# Tuning an antibody Fv against a YkgJ family cysteine cluster protein

Target, from Chroococcus sp. FPU101: MMETWQCAKQCGACCHLDPQERPDLEDYLSHDELEQYLGMVGNDGWCVNFDQLTRQCQIYDSRPRFCCVKPDTFEQMYQISPSEFNEFAIDCCRQQITGVYGENSPEMKRYNQVIKTTR

Starting Fv: VH: EVQLLESGGGLVQPGGSLRLSCAASGFLFKSYDMSWVRQAPGKGLEWVSAIKPVGGKTYYADSVKGRFTISRDNSKNTLYLQMNSLRAEDTAVYYCAKKTILYLPIDFWGQGTLVTVSS VL: DIQMTQSPSSLSASVGDRVTITCRASQSMRSVFNWYQQKPGKAPKLLIYAIKKLESGVPSRFSGSGSGTDFTLTISSLQPEDFATYYCQQSDRSPMTFGQGTKVEIK

Structure prediction before any mutation:
């Protein structure tokens, strides 16, 4: 069964920005991006632009680069090729979902179903 | 399946040199922090060195700075540790260690290779 | 460097016992704090990361807690496969450091 990275609707894991659990942000973000990132972190560790009731990003169309899961963005940030993007992005999302919601969470089950529906 | 296989250990006299290798498979090696951790016989774990994927930045424990050099060859999925000016206190099992992308614990360890420094 | 001191260095316990291992850091730190299990002749295995998050496949009888300088690993009901040496580890500040280990033995 082939897995293809896709964003699961209403997941929200990538909007949990708590920098205390991410000690290496400056390795991947420019100084200006790091400042922008830290400015988006709410008091509870969630992005201030994330609506926790609907689980939707309120600024989706104007998201910073570091919020965009795309091959060229990941090539710039992580130095991976477009052909490597799918495996890497799936791994990142699973790790983030596990950290935020848990390995056996409904969110993990939904994510695993979404990526297995490739035709 | 993640696999880390260390090699290059052996018996060497004080002042000698050895090069350790760690063959990696089952993950996108070039995108992960890699480390060497050692354990002297009957003793605890001691971090030795680490190498970042982005920028290739390297880090060393004070006990090995100037004597050991960590490197990686991403085209061969191989991590290296060049050990020079070896001392008796460097006698240990040396583990290749992989960190996760997020949260950064060591999630997988190789089985280790024994280095013995003795006249 | 952050020194990590585990307590006790060893303990004897019976199957079914509740076991508590503590780890004290020489400086206050963030949440990049982990626990590893090592059985004789084997490589260490990650149990808990980020103070209290269980690694995949780790039984729920393991739990972690703590903040600042004081951290605890708890095994709620010890099983035969849990007799091992346990290490705390911090990655909050370079260099990464480990506790000296706590050996859990059969009573």
């Amino acid at each position: 069964m082939m897995e293809t990275w896709q964003c699961a609707k209403q997941c929200g894991a990538c909007c949990h920005l708590d920098p205390q659990e991410r000690p290496d942000l400056e390795d991947y973000l420019s100084h200006d991006e790091l400042e922008q990132y830290l400015g988006m972190v709410g008091n509870d560790g969630w992005c201030v632009n994330f609506d926790q009731l609907t689980r939707q990003c309120q600024i989706y169309d104007s998201r910073p680069r570091f919020c965009c899961v795309k091959p060229d963005t990941f090539e710039q940030m992580y130095q991976i090729s477009p052909s490597e993007f799918n495996e890497f992005a799936i791994d990142c999302c699973r790790q983030q979902i596990t950290g935020v919601y848990g390995e056996n969470s409904p969110e993990m089950k939904r994510y695993n179903q979404v990526i297995k529906t490739t035709r | 399946e993640v696999q880390l296989l260390e090699s290059g250990g052996g018996l060497v006299q004080p002042g000698g040199s050895l090069r350790l290798s760690c063959a990696a498979s089952g993950f996108l090696f070039k995108s992960y922090d890699m480390s060497w951790v050692r354990q002297a016989p009957g003793k605890g774990l001691e971090w030795v060195s680490a190498i970042k994927p982005v920028g290739g930045k390297t880090y060393y424990a004070d006990s090995v700075k100037g004597r050991f050099t960590i490197s990686r060859d991403n085209s061969k999925n191989t991590l290296y540790l060049q050990m020079n000016s070896l001392r008796a206190e460097d006698t240990a099992v040396y583990y290749c260690a992989k960190k996760t992308i997020l949260y950064l614990p060591i999630d997988f360890w190789g089985q280790g290779t024994l280095v013995t420094v003795s006249s | 460097d952050i020194q990590m001191t585990q307590s006790p260095s060893s303990l004897s316990a019976s199957v079914g016992d509740r076991v508590t291992i503590t780890c004290r850091a020489s400086q206050s730190m963030r949440s990049v704090f982990n626990w590893y299990q090592q059985k004789p002749g084997k490589a260490p295995k990650l149990l808990i990361y980020a103070i209290k998050k269980l690694e995949s496949g780790v039984p729920s009888r393991f739990s972690g807690s703590g903040s600042g300088t004081d951290f605890t690993l708890t095994i709620s009901s010890l099983q035969p496969e849990d007799f091992a040496t346990y290490y705390c580890q911090q990655s909050d500040r370079s260099p990464m450091t480990f506790g000296q280990g706590t050996k859990v033995e059969i009573k």

The site on the target has two sides. One runs from Pro19 to Tyr28 and is rich in acidic residues. The other spans Met77 to Glu103 and is largely helical, with aromatic side chains among polar ones.

Binder residues carry the label VH or VL, and numbering is sequential along each chain. All structures and binding effects here are computed, not measured. Each step makes one replacement in the parent, meaning the best design so far.

## CDR-H2, CDR-L2 and CDR-H1

Step 1 is VH G55R, at a CDR-H2 glycine that only grazes target Gln79. The binder with G55R is predicted to bind more avidly than the parent, and it becomes the new parent. Arg55 finds no steady partner in this model, while the backbone of VL Gly57 gains a hydrogen bond to target Glu103. The local contacts do not explain the improvement.

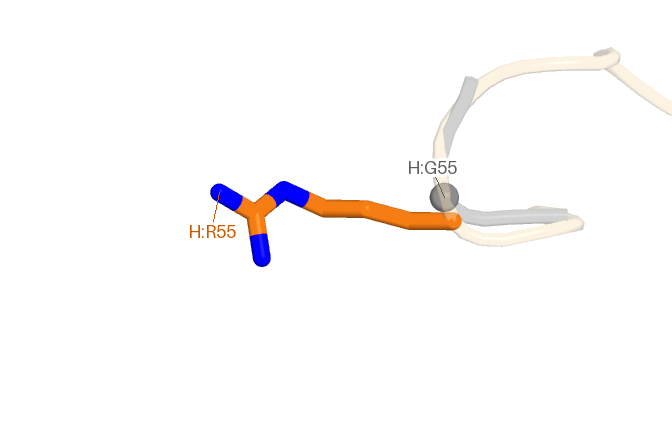
VH G55R, with the old side chain gray and the new one orange; target residues, blue in these close-ups, are too distant to appear here. Only one of the repeated predictions is pictured each time, with dashes for its possible hydrogen bonds; the description keeps to bonds found in a majority of the models.

Step 2 is VL K53Y. This CDR-L2 lysine forms a salt bridge with target Glu21, rests against target Gly99 and hydrogen-bonds to its backbone. With K53Y, affinity is expected to fall sharply, so the parent stays. The tyrosine merely brushes Gly99, and VH Ile101 loses contact with target Cys92. A neutral ring probably cannot stand in for a flexible, charged side chain that serves both a carboxylate and a backbone carbonyl.

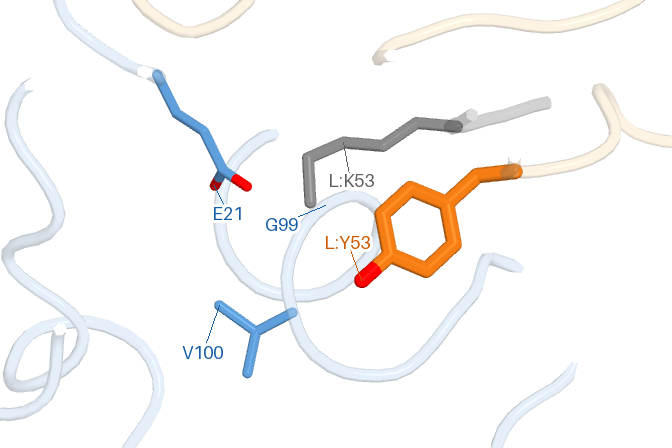
VL K53Y with target Glu21, Gly99 and Val100.

Step 3, VH L28E, replaces a CDR-H1 leucine lying against target Ile80, Glu84 and Phe88. The modelled association seems to deteriorate badly, and the leucine is kept. The variant cannot be placed reliably on the target, so its contacts are unknown. One plausible reason is that glutamate removes hydrophobic packing while bringing a negative charge near Glu84.

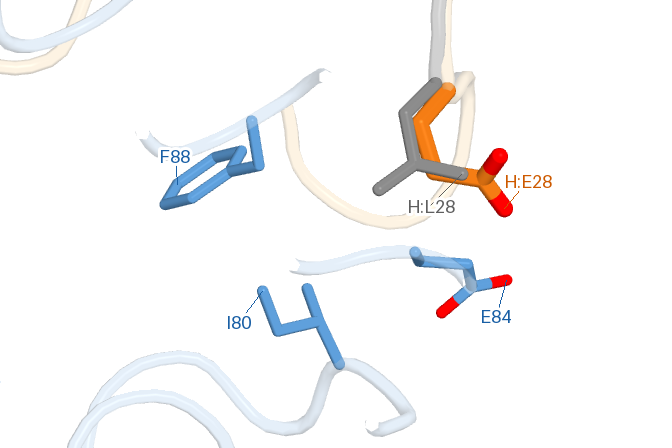
VH L28E laid onto the parent's pose, with target Ile80, Glu84 and Phe88.

## The VH loops around target Gln95, Phe88 and Gly99

Step 4 is VH L102I in CDR-H3. The leucine touches target Gln95 and Gln96, and its backbone hydrogen-bonds to Gln95. The prediction is that L102I strengthens binding, and it is carried forward. Isoleucine preserves the hydrogen bond and packing at Gln95, and meets target Arg22 in place of Gln96. Its branch near the backbone may fit better or steady the loop.

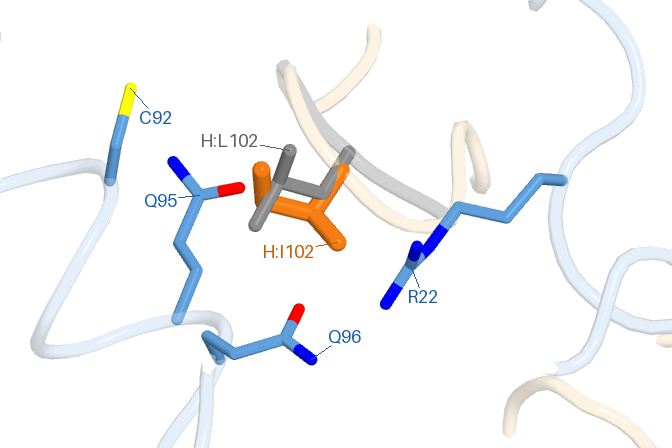
VH L102I with target Arg22, Cys92, Gln95 and Gln96.

Step 5, VH P53F, changes a CDR-H2 proline that makes only glancing contact with target Tyr28 and Gln79. By prediction, the binder with P53F should bind more avidly than the parent, which it replaces.

Phe53 settles against target Tyr78 and Phe88. VH Val54 also reaches Tyr78, VH Tyr32 gains a hydrogen bond to target Gln95, and VL Arg30 meets target Pro23, although VH Lys30 loses its bond to the backbone of Gln79. The ring likely fills an aromatic patch that proline leaves uncovered.

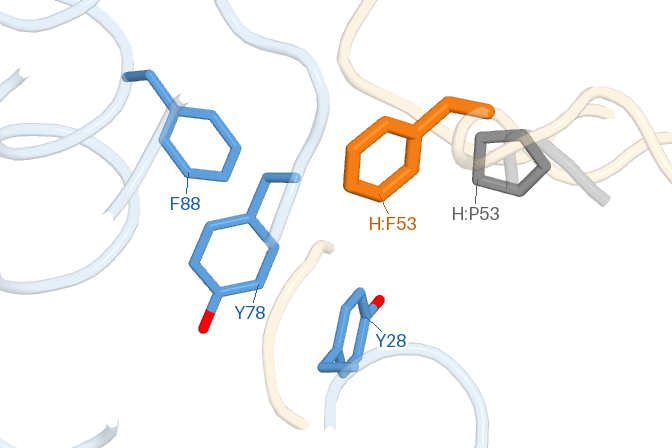
VH P53F with target Tyr28, Tyr78 and Phe88.

Step 6 is VH Y103L, at a CDR-H3 tyrosine that spans target Glu21 and Gly99. Computed affinity drops steeply, and the replacement is discarded. Leucine still touches Glu21 but no longer Gly99. VL Val32 gains contact with Glu21, while VH Ile102 loses contact with target Cys92. The long, flat ring may be needed to bridge the two sides of the site.

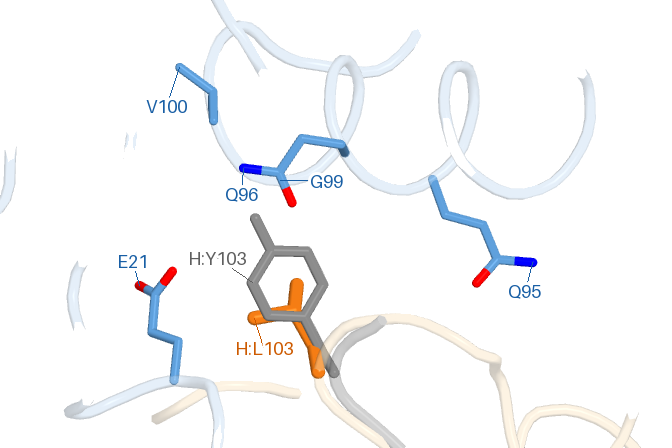
VH Y103L with target Glu21, Gln95, Gln96, Gly99 and Val100.

## Around target Gln20, Tyr78 and Glu21

Step 7, VL R30Q, replaces a CDR-L1 arginine that lies along target Gln20 and Pro23. With R30Q, the predicted association seems to deteriorate, so arginine remains.

The glutamine only skims Gln20, VL Ser31 loses its packing and backbone hydrogen bond there, and VH Ile102 parts from target Cys92. New contacts appear, including a salt bridge from VL Arg93 to target Glu26 and a backbone hydrogen bond between VH Tyr103 and target Glu21. They apparently do not make up for the packing of arginine's long side chain.

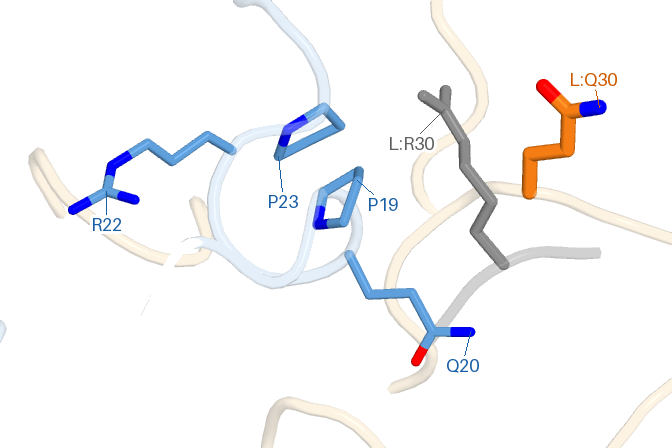
VL R30Q with target Pro19, Gln20, Arg22 and Pro23.

Step 8 is VH F53S, at the ring resting on target Tyr78 and Phe88. The expectation is that F53S weakens binding, and the parent is retained. Serine, like the original proline, only brushes target Tyr28 and Gln79. VH Tyr32, Val54 and Lys30 lose contacts with target Gln95, Tyr78 and Glu84 respectively, despite some gains in VL. Both smaller residues trail phenylalanine, which supports the idea that this position needs bulk.

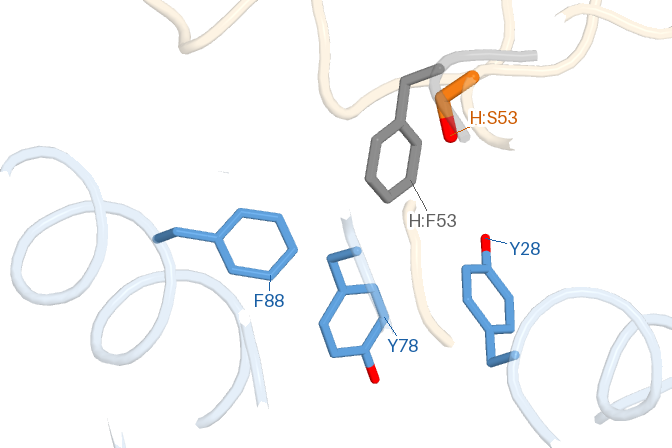
VH F53S with target Tyr28, Tyr78 and Phe88.

Step 9, VH Y103K, returns to the tyrosine between target Glu21 and Gly99. Affinity is predicted to decrease greatly, so tyrosine stays. Lysine makes a salt bridge with Glu21 but, like leucine, misses Gly99, and VH Ile102 again loses target Cys92. Matching the charge seems to matter less here than the shape of the ring.

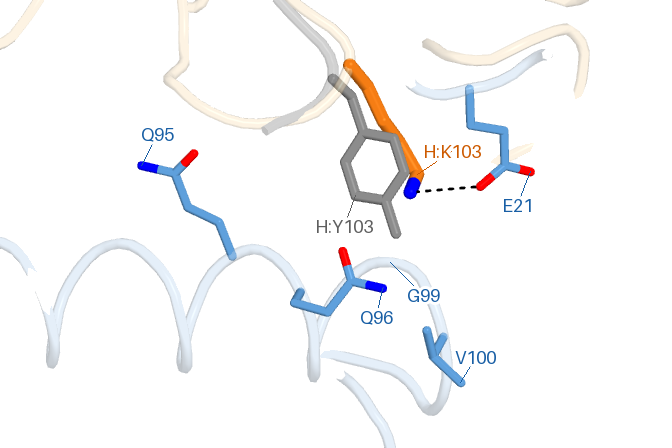
VH Y103K with target Glu21, Gln95, Gln96, Gly99 and Val100.

## The VL loops and CDR-H3

Step 10 is VL M29I, at a CDR-L1 methionine in marginal contact with target Gln20. The binder with M29I is expected to bind about as avidly as the parent, which is kept. Isoleucine has no lasting target contact, though VL Ser31 now touches target Glu21. This side chain probably contributes little to the interface.

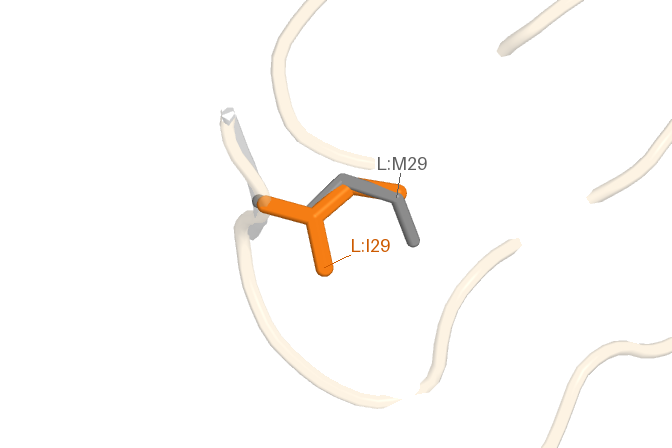
VL M29I, with no target residue near enough to be drawn.

Step 11, VL S56D, changes a CDR-L2 serine that hydrogen-bonds to target Glu103. The modelled association seems to hold, and the parent is unchanged. Aspartate sits against Glu103, trading the hydrogen bond for a close pair of negative charges. Water may soften the repulsion at this edge of the site.

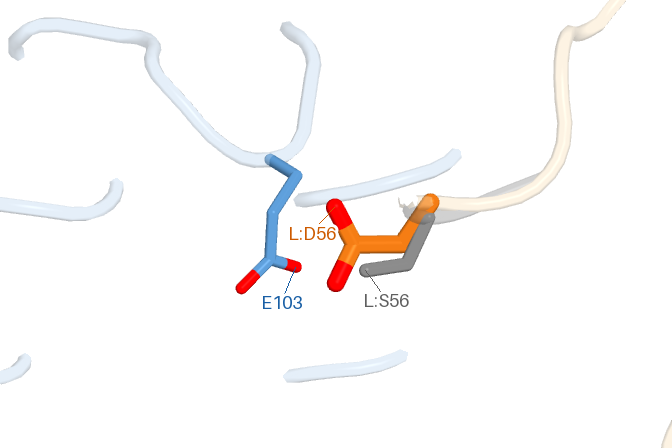
VL S56D with target Glu103.

Step 12 is VH I101L in CDR-H3. The isoleucine nestles against target Phe88, Cys92 and Gln95, with a backbone hydrogen bond to Gln95. The prediction is that I101L leaves binding about the same, so it is not adopted. Leucine keeps all these contacts and adds target Asp91, while VH Ile102 picks up target Arg22 and Gln96. Either isomer appears to cover this surface adequately.

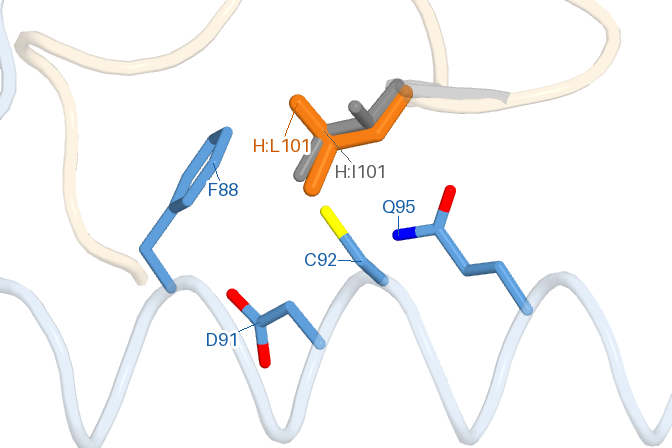
VH I101L with target Phe88, Asp91, Cys92 and Gln95.

Step 13, VL S31N, replaces a CDR-L1 serine that touches target Gln20 and shares a backbone-to-backbone hydrogen bond with it. Computed affinity stays roughly put, and serine remains. Asparagine makes the same contacts, and VH Ile102 gains one with target Arg22. A bond between backbones is presumably indifferent to so modest a change of side chain.

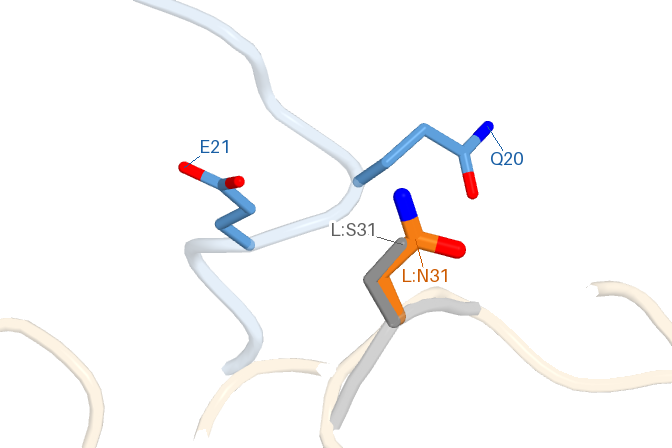
VL S31N with target Gln20 and Glu21.

Step 14 is VH I101P, at the isoleucine that covers target Phe88, Cys92 and Gln95 and bonds to Gln95 through its backbone. The binder with I101P is predicted to bind far less avidly than the parent and is set aside.

Proline still touches Cys92 and Gln95 but leaves Phe88. The hydrogen bonds to Gln95 from VH residues 32, 101 and 102 all disappear, and new packing by VH Phe53 and Thr100 does not compensate. Proline has no backbone NH and restricts the loop's shape, which likely dismantles this network.

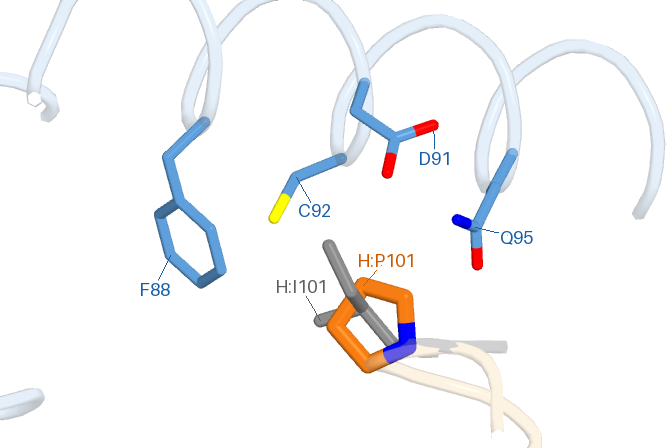
VH I101P with target Phe88, Asp91, Cys92 and Gln95.

Step 15, VL S91G, changes a CDR-L3 serine that scarcely reaches target Pro23. The predicted association seems to hold, and the parent stands. Glycine's contact with Pro23 is just as faint, suggesting that the hydroxyl adds little.

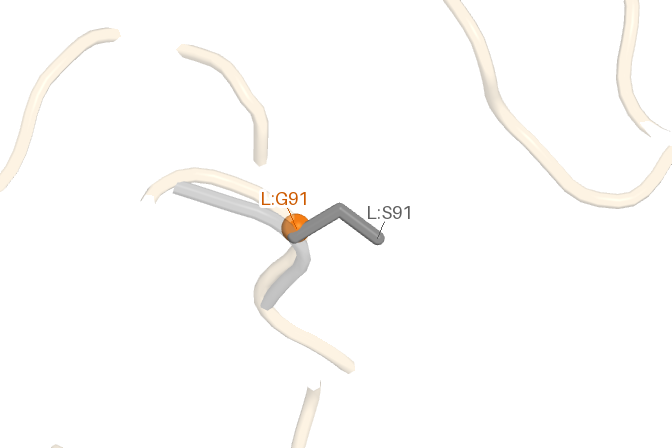
VL S91G, with no target residue near enough to be drawn.

## The whole interface

The best design carries VH G55R, L102I and P53F, and is predicted to bind far better than the starting Fv. In its confidently modelled interface, VH Arg55 hydrogen-bonds to the backbone of target Asp27, touches target Gln79 and bonds to it through its own backbone. These contacts are not seen steadily in step 1, so they may not explain that gain.

Final Fv: VH: EVQLLESGGGLVQPGGSLRLSCAASGFLFKSYDMSWVRQAPGKGLEWVSAIKFVRGKTYYADSVKGRFTISRDNSKNTLYLQMNSLRAEDTAVYYCAKKTIIYLPIDFWGQGTLVTVSS VL: DIQMTQSPSSLSASVGDRVTITCRASQSMRSVFNWYQQKPGKAPKLLIYAIKKLESGVPSRFSGSGSGTDFTLTISSLQPEDFATYYCQQSDRSPMTFGQGTKVEIK

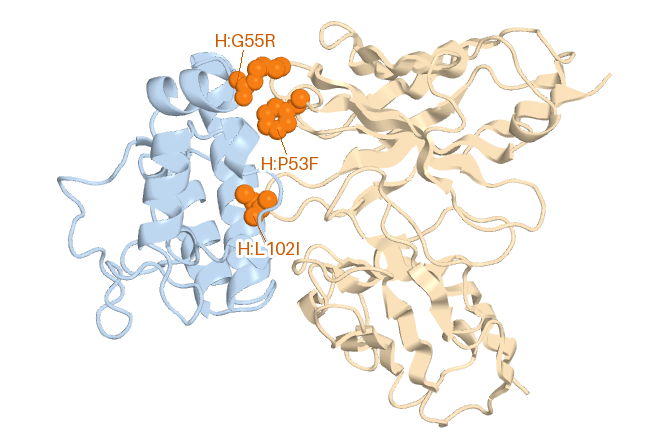
The final complex, with the target pale blue, the binder pale orange and the side chains that differ from the start as orange spheres.

On the largely helical side, the predictions favor hydrophobic cover: an aromatic ring at VH 53 against target Tyr78 and Phe88, leucine at VH 28, isoleucine or leucine at VH 101, and isoleucine at VH 102. They also favor keeping the CDR-H3 backbone and VH Tyr32 hydrogen-bonded to target Gln95.

Between the two sides, they favor tyrosine at VH 103 and lysine at VL 53, each linking target Glu21 to Gly99. Arginine is preferred at VL 30, over target Gln20 and Pro23, and at VH 55. VL 29, 31, 56 and 91 tolerate the replacements tried, without predicted benefit.

The predictions argue against proline at VH 101, glutamate at VH 28, a small residue at VH 53, tyrosine at VL 53, and giving up the ring at VH 103, even for a salt bridge.